# Shaping an antibody against a glutaredoxin family protein

The target is a glutaredoxin family protein from Burkholderiaceae.

Target sequence: MTKVASLTLYGRVWCHLCEDMRAALEPLLAEFGAQVTVIDVDTDPLLEARYNERVPVLVCDGVELCHYHFDEVRVRAALAAHATLAS

Starting antibody Fv, numbered sequentially along each chain: VH: QVQLKQSGPGLVQPSQSLSITCTVSGFSLARYSIHWVRQSPGKGLEWLGVIRRIGRTYYNTPFTSRLSINKDNSKSQVFFKMNSLQSNDTAIYYCARRDHNYDDDSDYWGQGTLVTVSA VL: DILLTQSPVILSVSPGERVSFSCRASQSIDNDLHWYQQRTNGSPRLLIKYASESVDGIPSRFSGSGSGTDFTLSINSVESEDIADYYCQQTDDVIRTFGAGTKLELK

The predicted pose of the binder on its target:
Amino acid sequence: MTKVASLTLYGRVWCHLCEDMRAALEPLLAEFGAQVTVIDVDTDPLLEARYNERVPVLVCDGVELCHYHFDEVRVRAALAAHATLAS
Amino acid sequence: QVQLKQSGPGLVQPSQSLSITCTVSGFSLARYSIHWVRQSPGKGLEWLGVIRRIGRTYYNTPFTSRLSINKDNSKSQVFFKMNSLQSNDTAIYYCARRDHNYDDDSDYWGQGTLVTVSA
Amino acid sequence: DILLTQSPVILSVSPGERVSFSCRASQSIDNDLHWYQQRTNGSPRLLIKYASESVDGIPSRFSGSGSGTDFTLSINSVESEDIADYYCQQTDDVIRTFGAGTKLELK
């Protein structure tokens, strides 16, 4: 019953590329029944230092899938791998 | 209409401090980082540091003990201070708006402040 | 700190020639490499962002390529207004670095 892939999107407010990545991700979240947690890196000093100006960054299971621009091939592959494990 | 206007002294005595104010218009300091870069004849461009939109600062390693960057968002001003200047600090100093995580092709620089440290 | 090595130091060309500028990083910086032009008495001007992405207002004769450690800026037909210094900059690290530059001059 709990086979939902969970992604993390590290971003910022007032970030055009972050908004673009969220928009590109939405169809795949719907297709795979997946979720995303959006984290504003400016709310945590450690995240701000780690991610710097290098946002957006999309992560699954601690592995970076893409940054700046959405990589549909890599994201789809990661989501498909989660679906296989759940079955 | 994005502008960065610099003010500050042109001639500095050895071991004194340099202060430059970068006054911005056409954008908010709450949304953009401001970088500082200098250029000396024959040495090219040297990145000095940044003040991030949240106020956190990062300085290039050689300058960490003598460089301080602060800002006042309500006044649209960024304050650059460098202590203990020597003759090899003679350069043109720039503030620049640089935020590579925007899909904005603009890259805006101040007009530069020529700082001469007398020998 | 990430070291950027630009080569050659000077490029001497005739108008209309194709030229290439090299920038090599001391470690992989993915595509976080940007190219700047600086004419005499001018402020630096962004030419290419993220190794190969175009910048509004920059002539199409400028192009960039590469990823990881080896990057190239190209001008496919040099014009006299292109006489300038060219710098690469990396933004993979919070501490930014520039290359030492390549001077483009006329023969």

Every structure and binding outcome here is computed rather than measured.

## Heavy CDR2 and light CDR2

Round 1 replaces I with N at heavy position 54, and is likely a setback. Heavy I54 rests against target D42 and E48, whereas the variant cannot be placed reliably on the target. The more polar asparagine may give up useful packing.

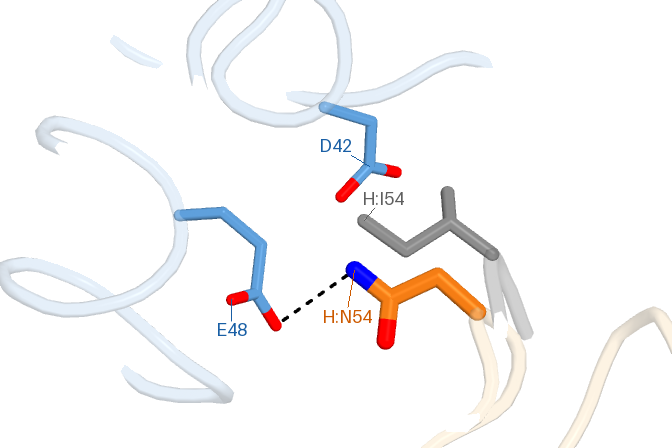
I to N at heavy position 54 beside target D42 and E48, with the old side chain gray, the new one orange and target residues blue. Each close-up shows one of several predicted models, with close polar atoms joined by dashes; the description keeps to bonds found in a majority of the models.

Round 2 makes Y to P at light position 50, and predicted recognition of the target is better. Both rings lie against target Y68, so the contacts do not explain the gain. Light P50 is carried forward.

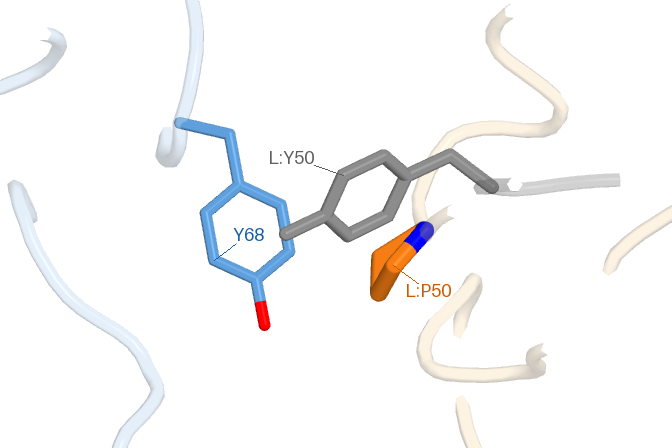
Y to P at light position 50, beside target Y68.

## The CDR3 loops and their CDR2 neighbors

Round 3 makes N to R at heavy position 101, and modelled binding trails that of the best design so far. Asparagine grazes target W14, C15 and H16; arginine brushes target C15, H16, L17, E53 and V55. Its added bulk and charge apparently find no firm partner.

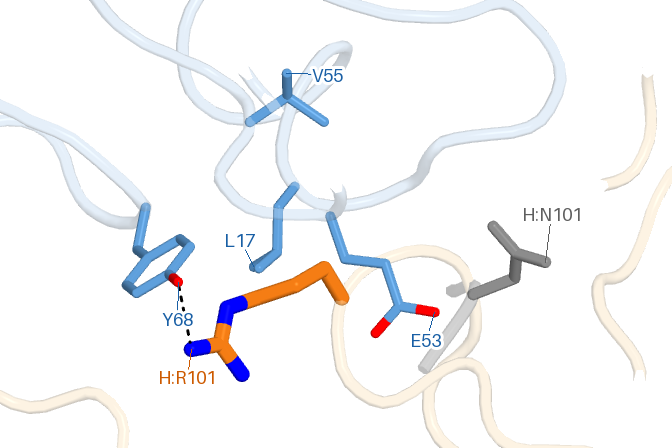
N to R at heavy position 101, with the old binder laid onto the new pose near target L17, E53, V55 and Y68.

Round 4 pairs P to R at light position 50 with V to Y at light position 94, a likely step backward. Light R50 still meets target Y68, and light R96 gains a hydrogen bond to target N52. However, light V94 sat against N52, while tyrosine only skims it and target A49. The larger ring may fit poorly, though either replacement could be responsible.

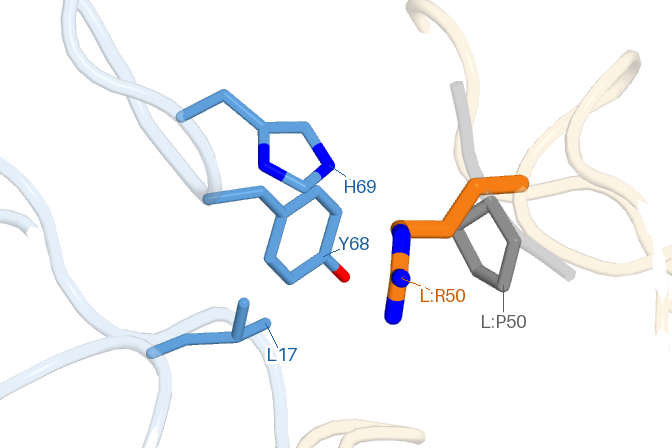
P to R at light position 50, with target L17, Y68 and H69.

Round 5 combines R to L at heavy position 52 with Y to F at heavy position 102, and predicted recognition is far poorer. Heavy R52 makes a salt bridge to target E48 and a hydrogen bond to target N52, while heavy Y102 lies against target W14 and C15. The variant has no dependable pose. Leucine can make neither polar bond, a plausible but unisolated cause.

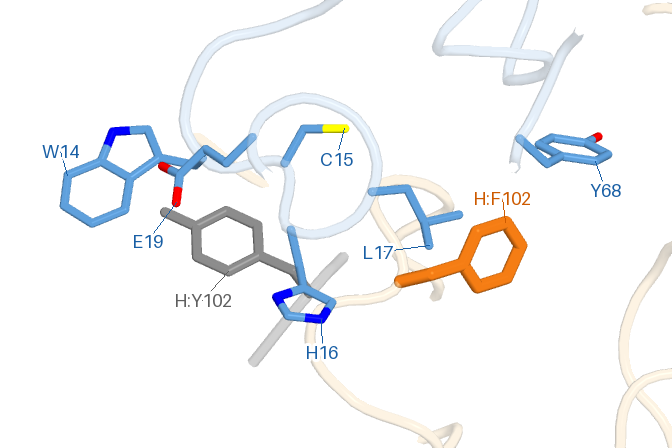
Y to F at heavy position 102, with the variant laid onto the earlier pose near target W14, C15, H16 and L17.

Round 6 makes I to V at heavy position 54 and D to I at light position 93, and computed binding falls behind the best design so far. Isoleucine at heavy 54 meets target D42 and E48, but the shorter valine scarcely reaches E48. Heavy R53 and R56 also lose hydrogen bonds to the target backbone, suggesting a less settled loop. Either residue at light 93 only grazes target N52.

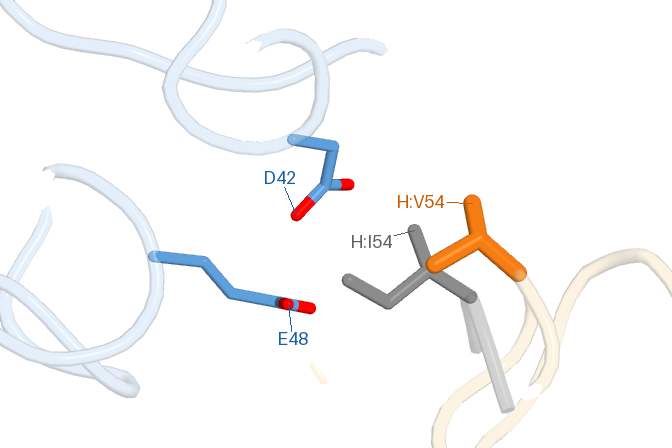
I to V at heavy position 54, beside target D42 and E48.

Round 7 joins R to K at heavy position 52 with Y to S at heavy position 102, and is likely an improvement. Lysine keeps the hydrogen bond to target N52 but drops the salt bridge to target E48. Serine trades packing against target W14 and C15 for a hydrogen bond from its backbone to target H16. Heavy H100 gains contact with target L17 and a backbone hydrogen bond to target E53, although heavy H35 loses its bond to E53. The smaller serine may let heavy CDR3 settle differently, but the credit cannot be divided. Both replacements stay.

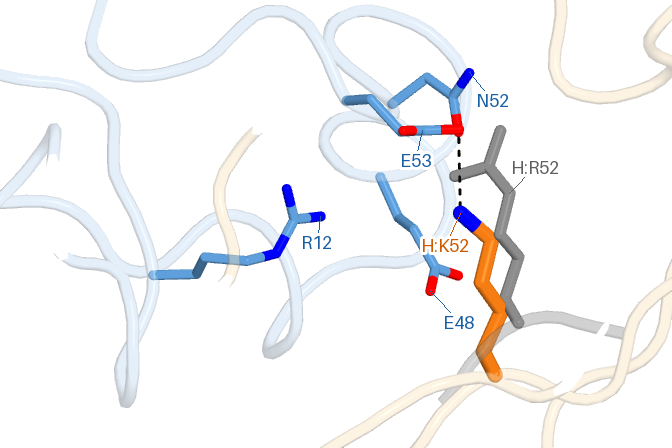
R to K at heavy position 52, with target R12, E48, N52 and E53.

Round 8 makes I to R at heavy position 54 and D to Y at light position 92, and predicted recognition improves. Heavy I54 by now only brushes target D42 and E48. Arginine lies along target D42 and T43 and forms a salt bridge with target D40, so its length and charge seem suited to this acidic patch. Light Y92 touches target N52 faintly, as aspartate did, and also grazes target R54. Both are carried forward, their separate contributions unknown.

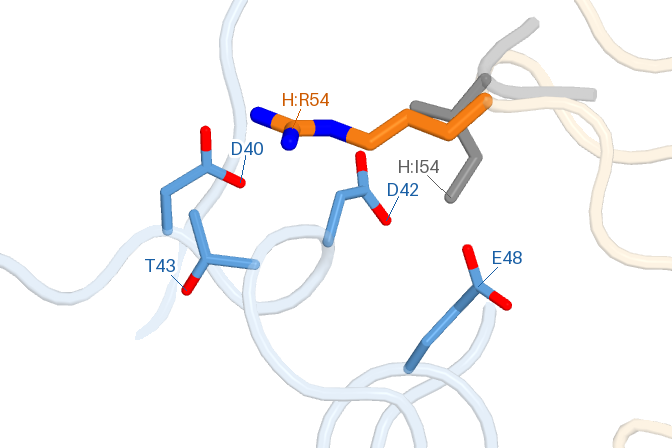
I to R at heavy position 54, with target D40, D42, T43 and E48.

## Heavy CDR3 and the surface around target H16 and L17

Round 9 combines H to V at heavy position 100 with Y to E at light position 92, and modelled binding falls far short of the best design so far. Valine meets target E53 and Y68 but lacks histidine's contact with target L17 and backbone bond to E53. Heavy D103 also loses its backbone bond to target W14. Light E92 turns a faint contact with target R54 into a salt bridge, which does not rescue the pair.

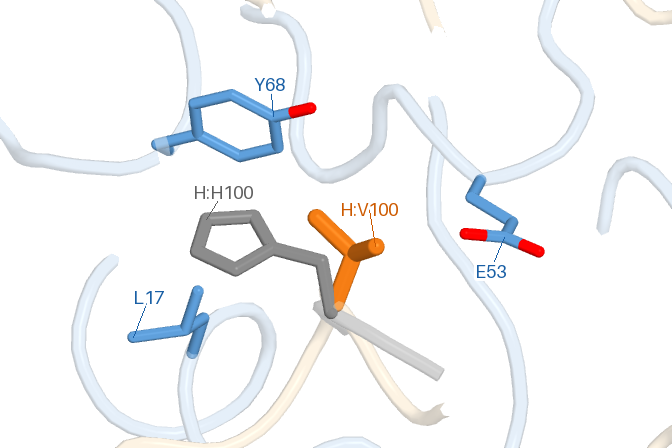
H to V at heavy position 100, with target L17, E53 and Y68.

Round 10 makes R to P at heavy position 53 and D to P at heavy position 103, likely a large setback. Heavy R53 rests on target R12 and hydrogen-bonds to the backbone of target V13; proline holds no lasting contact. Heavy D103 bonds to the backbone of target W14, C15 and H16; proline merely leans on H16. With neither a backbone NH nor a polar side chain, proline probably cannot sustain these networks.

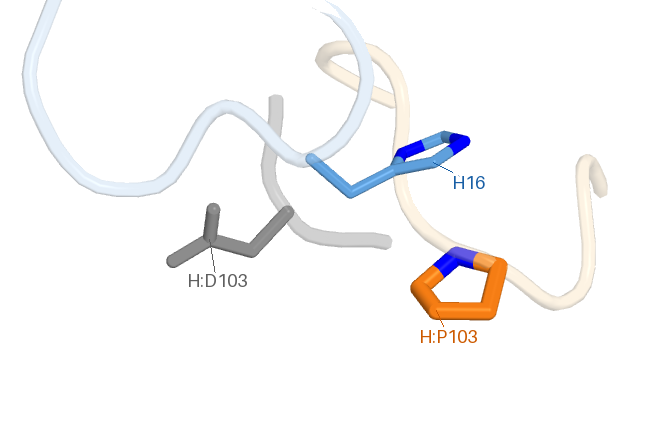
D to P at heavy position 103, with the old binder laid onto the new pose beside target H16.

Round 11 makes H to F at heavy position 100 and D to S at heavy position 103, and predicted recognition is poorer. Phenylalanine preserves packing against target L17 and Y68 but not the backbone bond to target E53. Serine rests against target H16 without aspartate's hydrogen bonds, and heavy N101 loses its bond to target R12. Packing alone seems insufficient here.

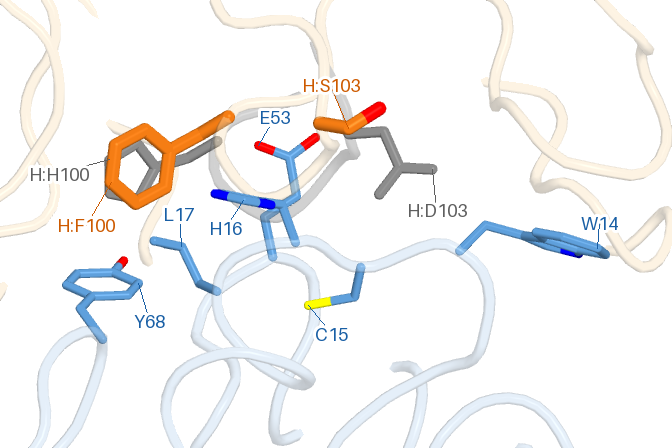
H to F at heavy position 100 and D to S at heavy position 103, with target W14, C15, H16, L17, E53 and Y68.

## Heavy CDR1, light CDR3 and the acidic patch

Round 12 pairs R to K at heavy position 31 with Y to N at light position 92, and computed binding trails that of the best design so far. Lysine, like arginine, lies against target W14. Light N92 still grazes target N52 but no longer target R54, and heavy R54 loses contact with target T43. These small shifts leave the cause unclear.

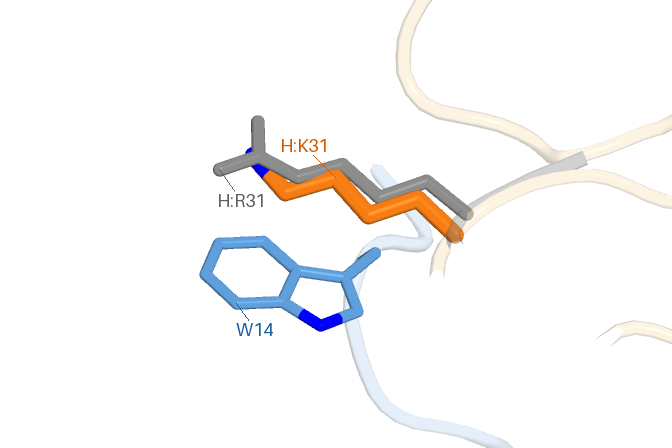
R to K at heavy position 31, beside target W14.

Round 13 makes R to L at heavy position 31 and Y to L at light position 92, and is likely a wash. Both leucines retain their predecessors' contacts. Heavy Y32 gains packing and a hydrogen bond with target W14, while heavy N101 loses its bond to target R12. Gains and losses may cancel, and neither replacement is kept.

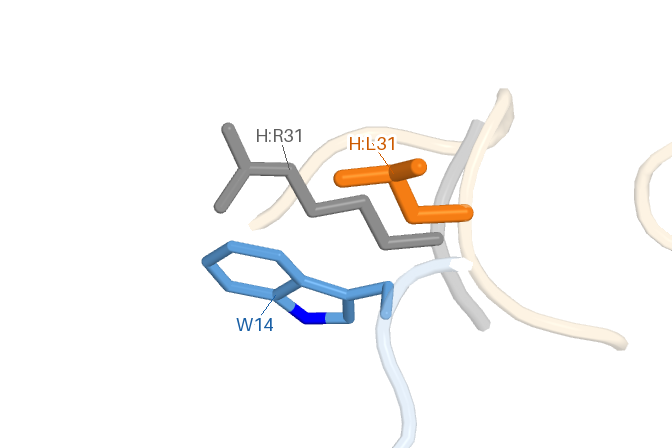
R to L at heavy position 31, beside target W14.

Round 14 makes R to I at heavy position 54 and S to Y at heavy position 102, and predicted recognition is much poorer. Isoleucine still meets target D42 but loses target T43 and the salt bridge to target D40. Serine skimmed target W14 through H16, whereas tyrosine lies against target L17 and Y68. Heavy R53 and R56 lose bonds to the target backbone. Restoring these starting residues together appears to disturb both loops.

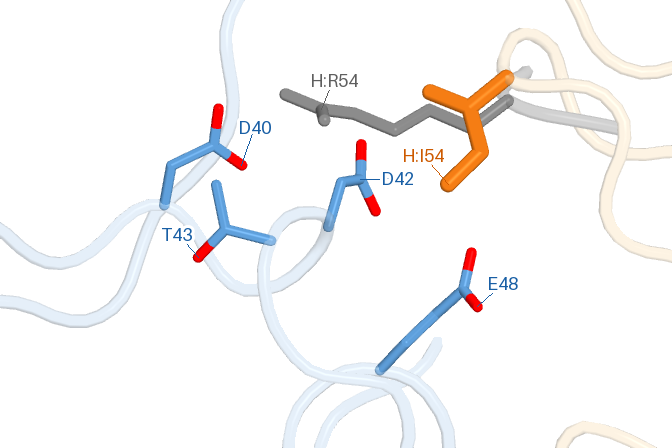
R to I at heavy position 54, with target D40, D42, T43 and E48.

Round 15 combines R to K at heavy position 31 with D to W at light position 93, and expected binding lags behind the best design so far. Heavy K31 retains contact with target W14, and light W93 keeps its backbone hydrogen bond to target N52. The contacts do not account for the decline.

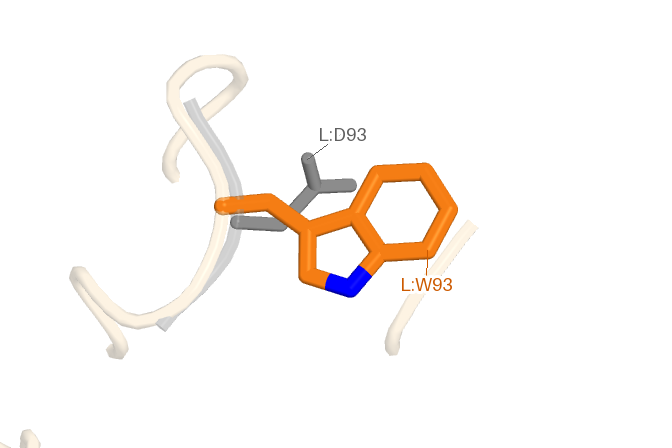
D to W at light position 93, with no target residue close enough to draw.

## What the target wants from a binder

The best design overall comes from round 8. It carries heavy K52, R54 and S102 with light P50 and Y92. Its predicted binding is far better than that of the starting antibody, and its interface is modelled with moderate confidence.

Final sequence: VH: QVQLKQSGPGLVQPSQSLSITCTVSGFSLARYSIHWVRQSPGKGLEWLGVIKRRGRTYYNTPFTSRLSINKDNSKSQVFFKMNSLQSNDTAIYYCARRDHNSDDDSDYWGQGTLVTVSA VL: DILLTQSPVILSVSPGERVSFSCRASQSIDNDLHWYQQRTNGSPRLLIKPASESVDGIPSRFSGSGSGTDFTLSINSVESEDIADYYCQQTYDVIRTFGAGTKLELK

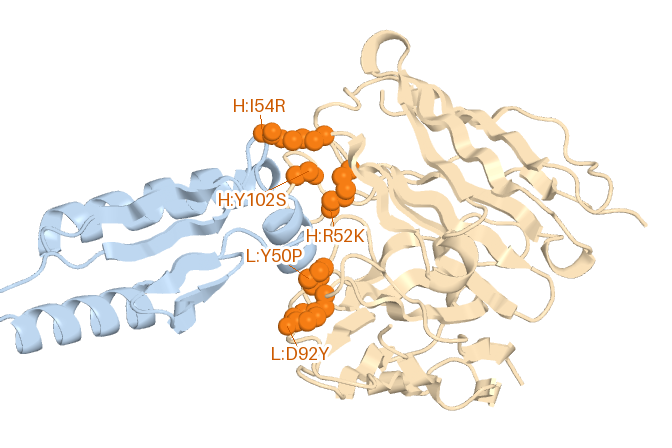
The whole final complex, with the target pale blue, the binder pale orange and side chains that differ from the start as orange spheres.

The predictions favor long, basic side chains in heavy CDR2: K52 bonding to target N52, R53 to the backbone of target V13, R54 to target D40 and R56 to target E48. In heavy CDR3, they favor H100 against target L17 and Y68, compact polar residues at 101 and 102, and D103 bonding to the backbone of target W14 through H16. Heavy position 31 packs against target W14, apparently without requiring a charge. On the light chain, they favor proline at 50 against target Y68, while V94 against target N52 and the salt bridge from R96 to target E53 are retained.

The predictions disfavor shorter side chains at heavy 54 and arginine at heavy 101. They also argue against leucine at heavy 52, proline at heavy 53 or 103, and replacements that cost heavy CDR3 its hydrogen bonds, although these cautions rest on paired replacements.